# Binder design against a bacterial putative gamma-glutamylcyclotransferase

One tyrosine stands out on this putative gamma-glutamylcyclotransferase from bacteria. It sits on a strand, where the first helix, third helix and C-terminal tail of our 68-residue minibinder all converge.

Target sequence: MSEATTRSSGKVEVAHLFVYGTLTDKPRLYKIAGKSFPTSPACLKDFKKLASRFGYPYIIPEKGSVVEGLLIRNIDEQSLERIDRYEDEGRLYYRKEIQVVSAGEEIRCETYVGNPKFLDPRH

Starting binder: SLLDDMMDLIRSSKEFMDPEERARFERRLRRFMRRVRRIRRAIGDEEAYEEALAEEYRELLRDFPTRN

That tyrosine is the target's Tyr56. All structures here are computed, and each mutation's effect is inferred from the modelled interface, with nothing measured. Every trial mutates the template, meaning the best binder so far.

## The helical face and the tail

Problem (trial 1): How does D5F+R58W change predicted affinity for the target?

Solution: It probably lowers it. In helix 1, Phe5 keeps the old aspartate's contact with target Phe118 and adds Phe54, Arg91 and Leu92. In helix 3, Trp58 still rests on target Gly55 but loses arginine's contact with Phe54 and its hydrogen bond to the Arg53 backbone. That loss may outweigh the added packing, though the mutations are not tested apart.

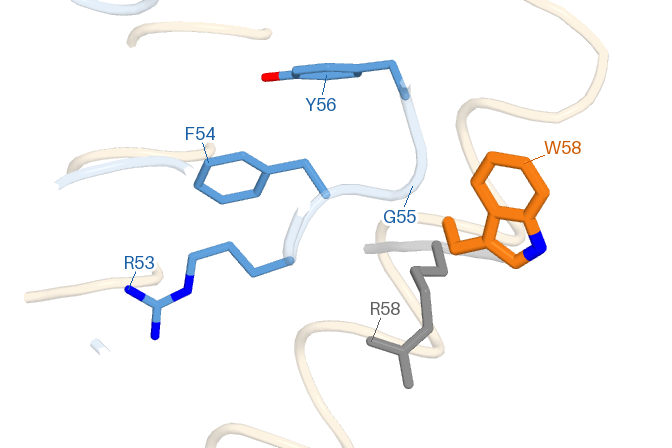
R58W beside target Arg53, Phe54, Gly55 and Tyr56, with the old side chain gray, the new one orange and target residues blue. Each close-up shows one of several predicted models, with close polar atoms joined by dashes; the description keeps to bonds found in a majority of the models.

Problem (trial 2): Would swapping the template for F16L+D18S improve our hit?

Solution: No, a large setback is predicted. Binder Phe16, in helix 1, lies against target Ile32, Arg85 and Tyr86, while the loop residue Asp18 only grazes target Lys31. The variant has no reliable placement. Losing the ring is the likelier cause, given its broader contact.

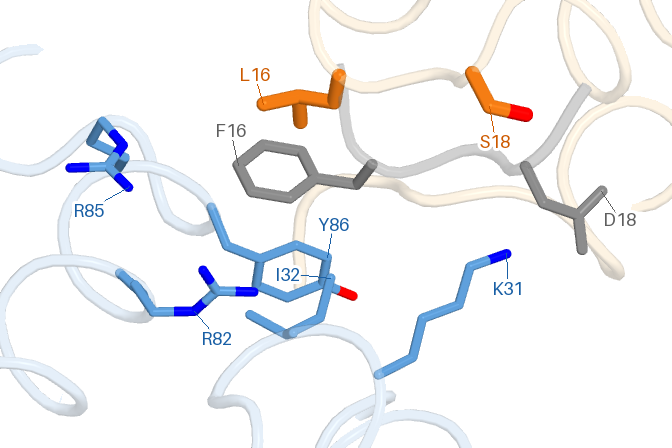
F16L+D18S near target Lys31, Ile32, Arg85 and Tyr86.

Problem (trial 3): Is it correct that R67K outperforms the template in predicted binding?

Solution: No, it underperforms. The main chain of Arg67, in the binder's tail, hydrogen-bonds to target Thr22 and Tyr86. Lysine loses those bonds here, although it still reaches the Tyr86 backbone, packs on Tyr56 and adds Leu92. Keeping the charge does not guarantee the same fit.

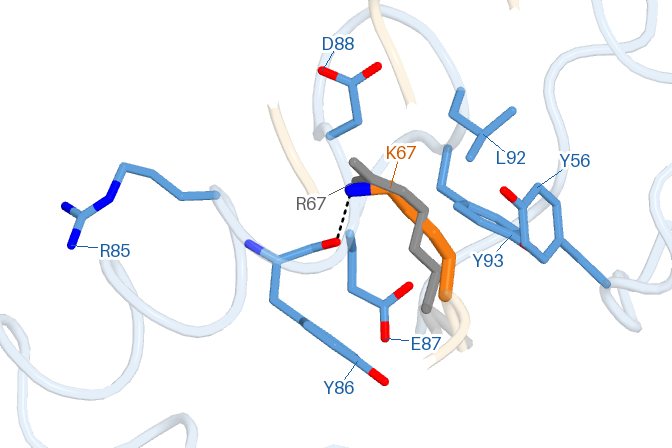
R67K among target Tyr56, Tyr86, Glu87 and Leu92.

Problem (trial 4): What does E15D+E50H do to modelled affinity?

Solution: It probably lowers it sharply. Binder Glu15 (helix 1) and Glu50 (helix 3) form salt bridges with target Arg85 and Arg53, respectively. Aspartate has less reach and histidine lacks the negative charge, so either change might explain why the variant finds no dependable pose.

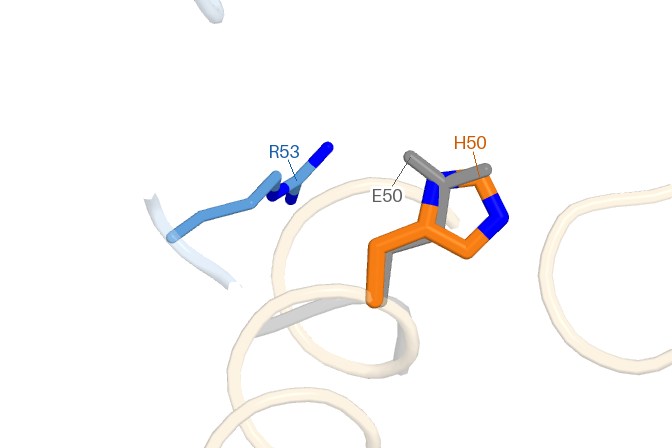
E50H beside target Arg53, with the variant laid onto the earlier design's pose.

Problem (trial 5): Would adopting S12H give us a better binder?

Solution: No, it is predicted to be a lateral change. Ser12, in helix 1, has no steady partner, whereas histidine hydrogen-bonds to the target's Arg85 backbone and packs on Tyr86 and Asp88. Elsewhere, binder Leu61 leaves target Tyr56 and binder Arg67 loses its bond to the Tyr86 backbone, perhaps cancelling the gain.

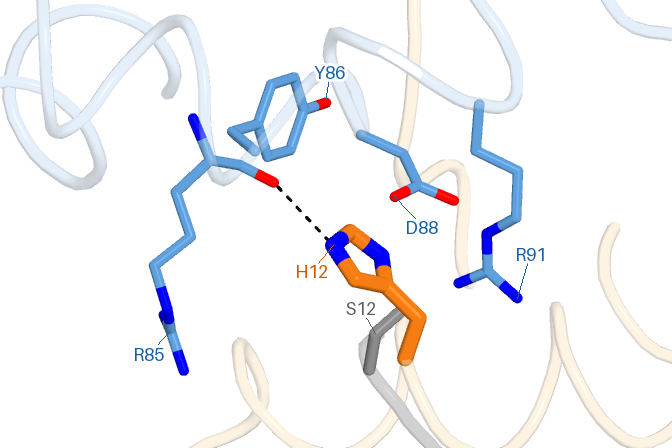
S12H beside target Arg85, Tyr86 and Asp88.

Problem (trial 6): Is L9I+A54L expected to outperform the template?

Solution: No, it performs on par. In helix 1, Ile9 keeps leucine's contact with target Leu92 but gives up Tyr56. In helix 3, Leu54 covers target Arg53 and Phe54, where alanine only brushes Arg53. Binder Pro65 gains packing on target Arg28, while binder Glu50 loses its salt bridge. These trades seem to balance.

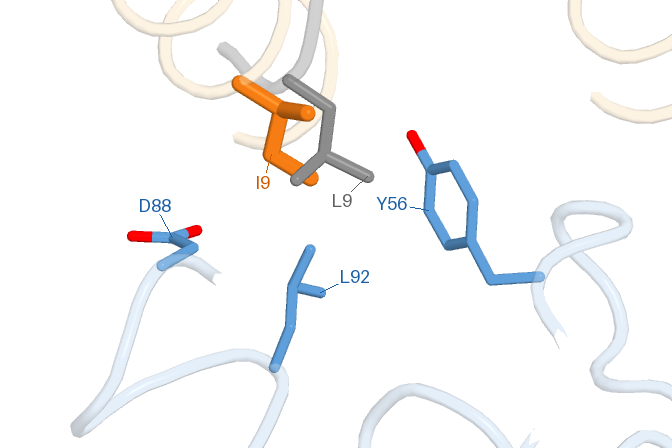
L9I near target Tyr56, Asp88 and Leu92.

## The tail and helix 3 around target Tyr56

Problem (trial 7): How does R67L affect predicted affinity?

Solution: It probably lowers it greatly, and the binder has no trustworthy pose. Leucine could pack on target Tyr56 as arginine does, but its side chain cannot hydrogen-bond to the Tyr86 backbone. With acidic Glu87 and Asp88 nearby on the target, this spot seems to need a long, positive side chain.

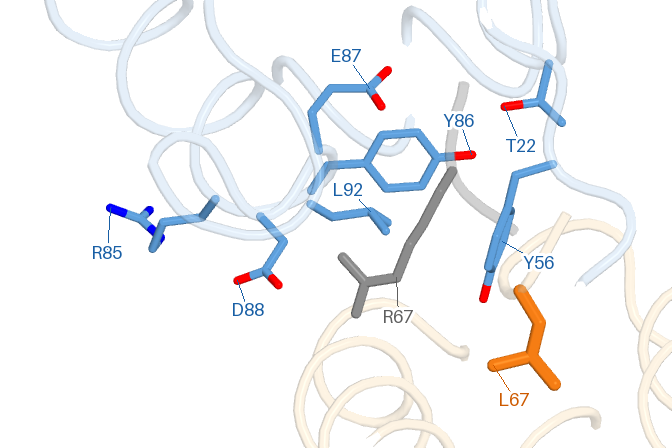
R67L near target Tyr56, Tyr86, Glu87 and Asp88, laid onto the earlier design's pose.

Problem (trial 8): Would switching to Y57W+R67I improve predicted binding?

Solution: No, it is a major setback. Binder Tyr57, in helix 3, packs on target Phe54 and Tyr56 and hydrogen-bonds to the latter. Tryptophan drops that hydroxyl, and isoleucine again makes position 67 hydrophobic. No convincing complex emerges. Given R67L, the tail mutation could suffice, so we learn little about tryptophan.

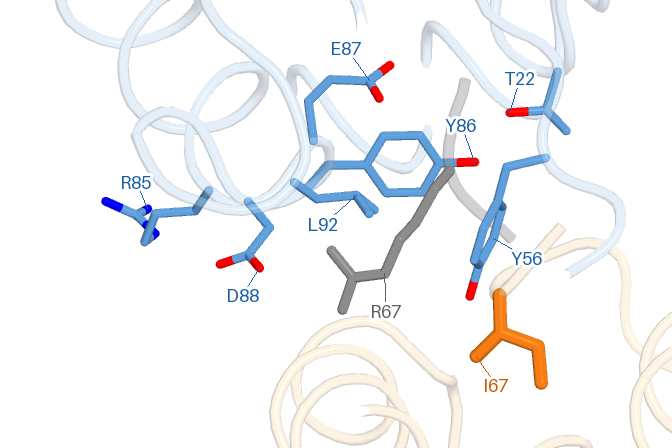
R67I near target Thr22, Tyr56 and Tyr86, laid onto the earlier design's pose.

## Contacts around target Arg85 and Arg53

Problem (trial 9): Is it fair to say that F16I beats the template in modelled binding?

Solution: No, it falls far short. This single mutation leaves the binder's placement uncertain. Isoleucine, like leucine earlier, is hydrophobic, but presumably neither replaces a broad, flat ring against target Ile32, Arg85 and Tyr86.

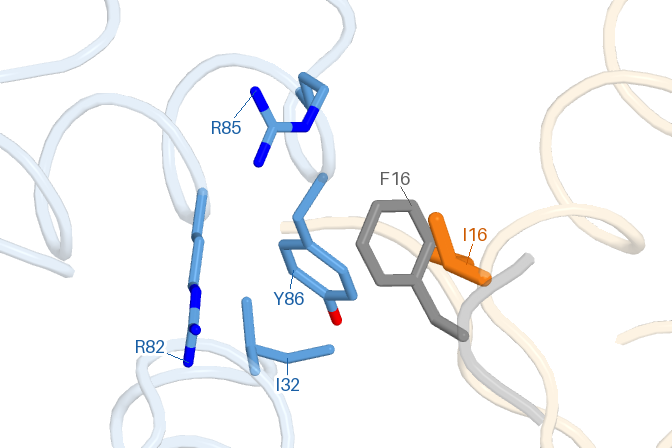
F16I beside target Ile32, Arg85 and Tyr86.

Problem (trial 10): How does R58S shift expected affinity?

Solution: It probably lowers it. Serine hardly reaches target Phe54 and Gly55 and loses the hydrogen bond to the Arg53 backbone. Binder Glu50's salt bridge goes too. Both small serine and bulky tryptophan miss that backbone bond, suggesting that arginine's long reach and polar tip matter.

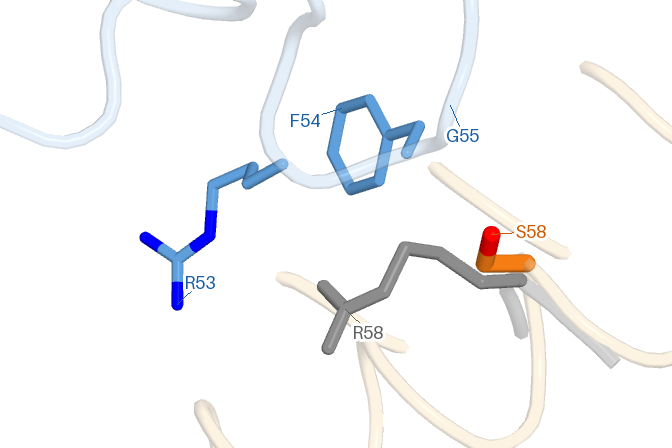
R58S beside target Arg53, Phe54 and Gly55.

Problem (trial 11): Would replacing the template with S12H+S13E+E55K+R67K improve our hit?

Solution: Yes, an improvement is predicted, and this becomes the template. His12 again engages target Arg85, Tyr86 and Asp88. Its neighbor Glu13 hydrogen-bonds to target Tyr56, where serine had no steady contact. Position 55, in helix 3, has no regular partner before or after. This time Lys67 keeps the main-chain bonds to target Thr22 and Tyr86 while packing on Tyr56, Glu87, Leu92 and Tyr93. Alone, S12H is neutral and R67K unfavorable, so context appears to matter, and no single mutation earns the credit.

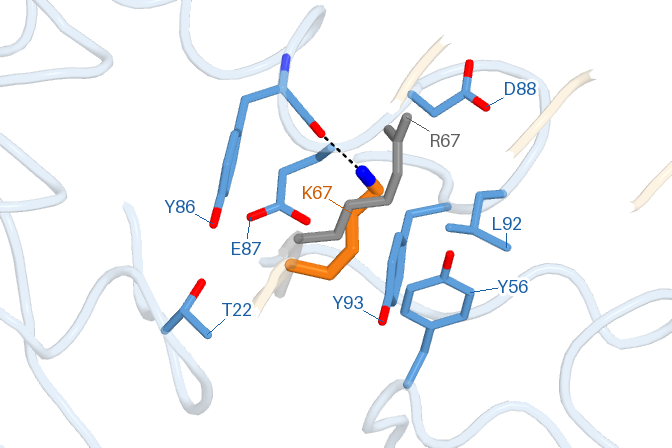
R67K among target Thr22, Tyr56, Tyr86, Glu87, Leu92 and Tyr93.

Problem (trial 12): Does M6I+E13N+R58H+T66F outperform this template in predicted binding?

Solution: No, it underperforms badly. Ile6, in helix 1, preserves methionine's contact with target Phe54. But Asn13 loses the hydrogen bond to target Tyr56, His58 loses its hold on target Arg53, and the tail's Phe66 only skims Tyr56, which threonine packs against. Any of these losses could contribute.

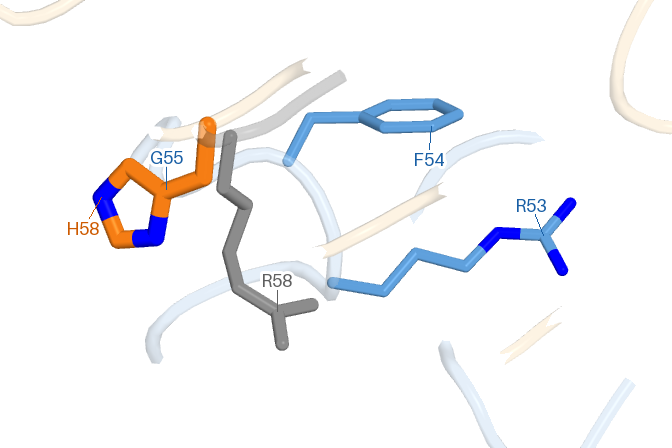
R58H beside target Arg53, Phe54 and Gly55.

## Around target Leu92 and Tyr56

Problem (trial 13): What happens to predicted affinity with L9T?

Solution: It probably drops steeply. Binder Leu9 packs on target Leu92, whereas threonine touches Tyr56 and hydrogen-bonds to Arg91 instead. Isoleucine keeps the Leu92 contact in trial 6, a neutral result, so hydrophobic cover there seems worth more than a new polar bond.

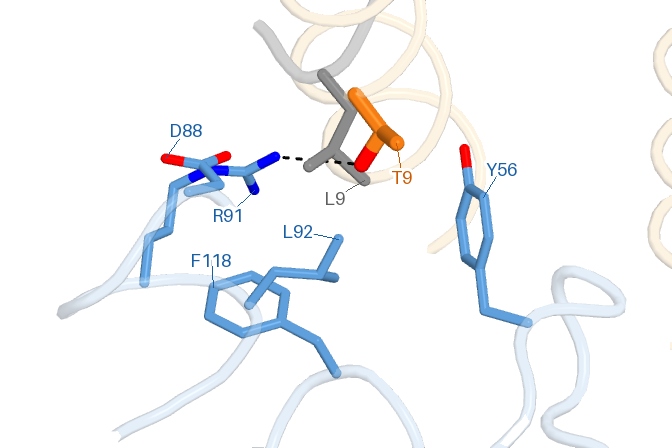
L9T among target Tyr56, Arg91 and Leu92.

Problem (trial 14): Would moving to H12Q+K67R improve modelled binding?

Solution: No, it is a setback. Gln12 hydrogen-bonds to target Asp88 but gives up histidine's contacts with Arg85 and Tyr86. Arg67 retains only packing on target Tyr56, without lysine's hydrogen bonds. Minor packing gains elsewhere apparently do not compensate. Arginine fares better than lysine in the starting binder, so the preference may depend on the surrounding residues.

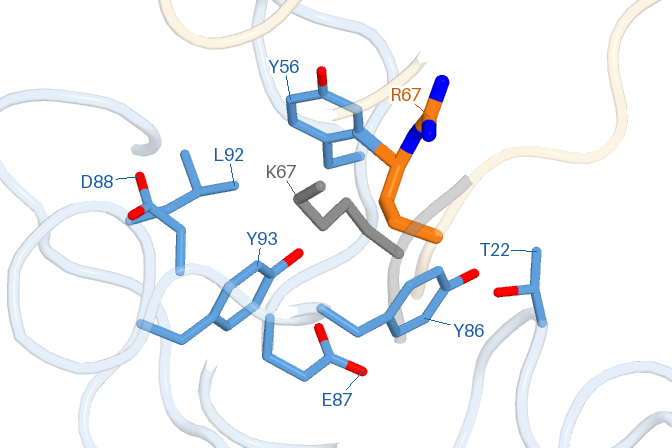
K67R among target Thr22, Tyr56, Tyr86 and Glu87.

Problem (trial 15): Is it correct to expect Y57H to outperform the template?

Solution: Yes, it does in the prediction, and it is carried forward. Histidine still packs on target Phe54 and Tyr56, but hydrogen-bonds to the Phe54 backbone instead of Tyr56. Binder Glu13 also loses its Tyr56 bond, while binder Leu9, Phe16 and Asp18 gain contacts with target Tyr56, Ile32 and Lys31, respectively. The smaller ring may let the whole binder settle better.

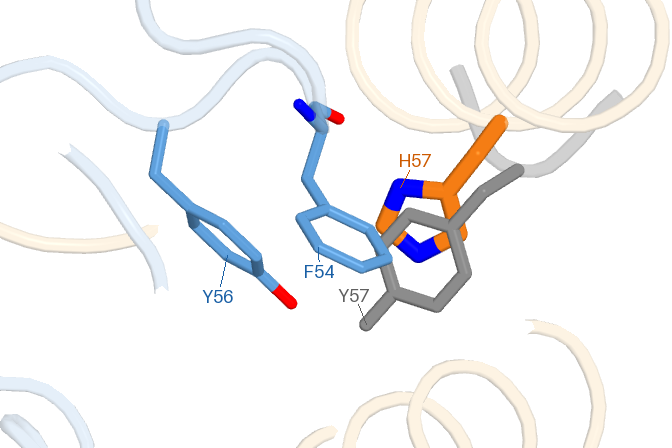
Y57H against target Phe54 and Tyr56.

## The C-terminus and the edges of the site

Problem (trial 16): How does L9I+N68L alter predicted affinity?

Solution: It probably lowers it substantially. Ile9 keeps target Tyr56 and Leu92 and adds Phe54. The binder's terminal Asn68, however, hydrogen-bonds with target Tyr20, Gly21, Pro57, Glu87 and Tyr93, using both side chain and backbone. Leucine abandons this network and merely brushes target Thr22. Since L9I appears tolerated in trial 6, N68L is the likelier cause.

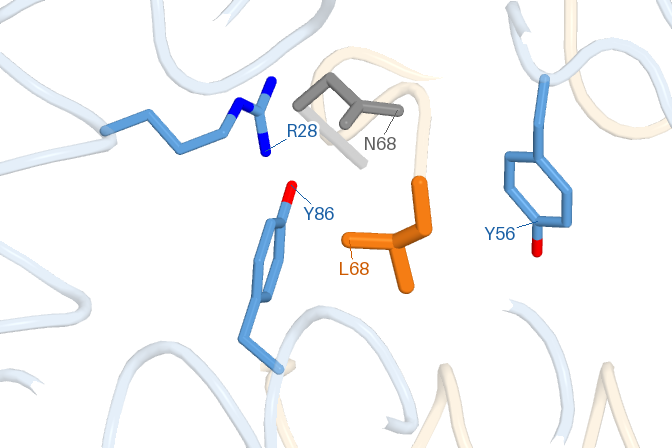
N68L with target Arg28, Tyr56 and Tyr86, the old binder laid onto the new pose.

Problem (trial 17): Would trading the template for R40E+A54F improve our hit?

Solution: Yes, it is a predicted improvement and becomes the template. Position 40, in helix 2, stays clear of steady target contact. The binder's new Phe54 keeps alanine's contact with target Arg53 and also reaches the target's own Phe54. Binder Glu13 regains target Tyr56, and binder Asn68 adds backbone bonds to target Thr22 and Leu23, although the salt bridges from binder Asp18 and Glu50 disappear. Aromatic packing is a plausible reason, but the charge reversal may also contribute.

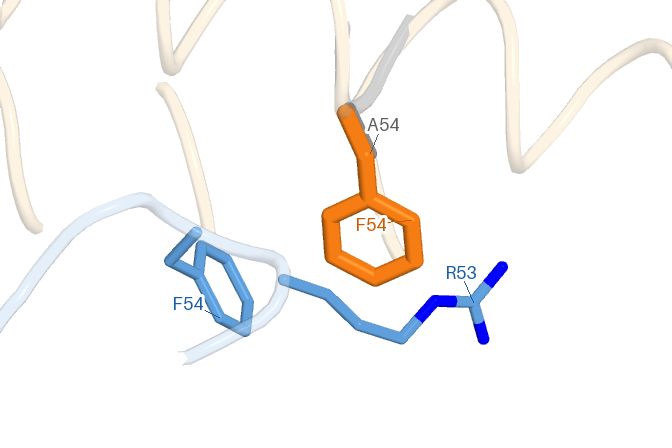
A54F against target Arg53 and Phe54.

Problem (trial 18): Can we say that E21D outperforms the template in computed binding?

Solution: No, it does far worse. Binder Glu21, in helix 2, forms a salt bridge with target Lys31, while aspartate, one carbon shorter, makes no steady contact. Despite some new contacts elsewhere, binder Leu9, Phe16 and Leu61 each lose packing, suggesting that the bridge helps position the whole binder.

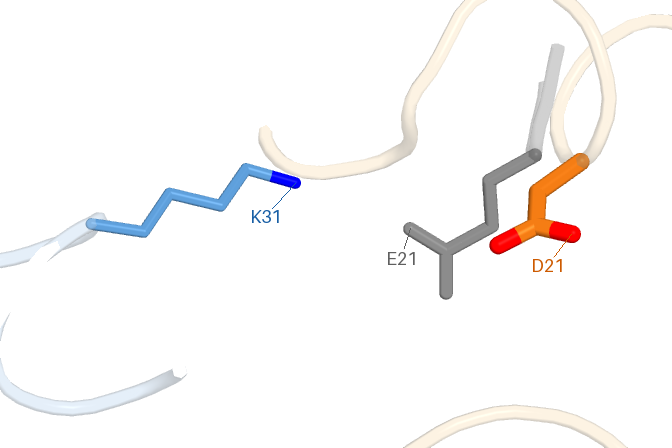
E21D beside target Lys31.

## What the target wants

The best design comes from trial 17 and carries S12H+S13E+R40E+A54F+E55K+Y57H+R67K. It is predicted to bind far better than the starting binder, with a confidently modelled interface.

Final binder: SLLDDMMDLIRHEKEFMDPEERARFERRLRRFMRRVRRIERAIGDEEAYEEALFKEHRELLRDFPTKN

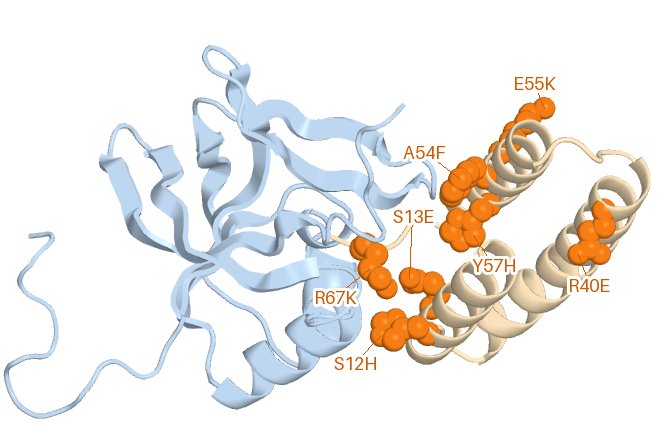
The final complex, with the target pale blue, the binder pale orange and side chains that differ from the start as orange spheres.

On the binder, the predictions favor an aromatic ring at 16 against target Ile32, Arg85 and Tyr86, and a sizeable hydrophobic side chain at 9 over target Leu92. Histidine at 57 and arginine at 58 suit the exposed backbone of target Phe54 and Arg53, while glutamate at 21 has the length to reach target Lys31.

The tail does best with a long, positive residue at 67 and asparagine at 68, bonding around target Tyr20, Thr22, Tyr86 and Glu87. Binder His12, Glu13, Phe54 and Lys67 are favored only in combinations, so their individual value is less certain.

The predictions argue against aliphatic replacements at 16, a small polar residue at 9, shortened side chains at 21 or 58, and hydrophobic residues at 67 or 68.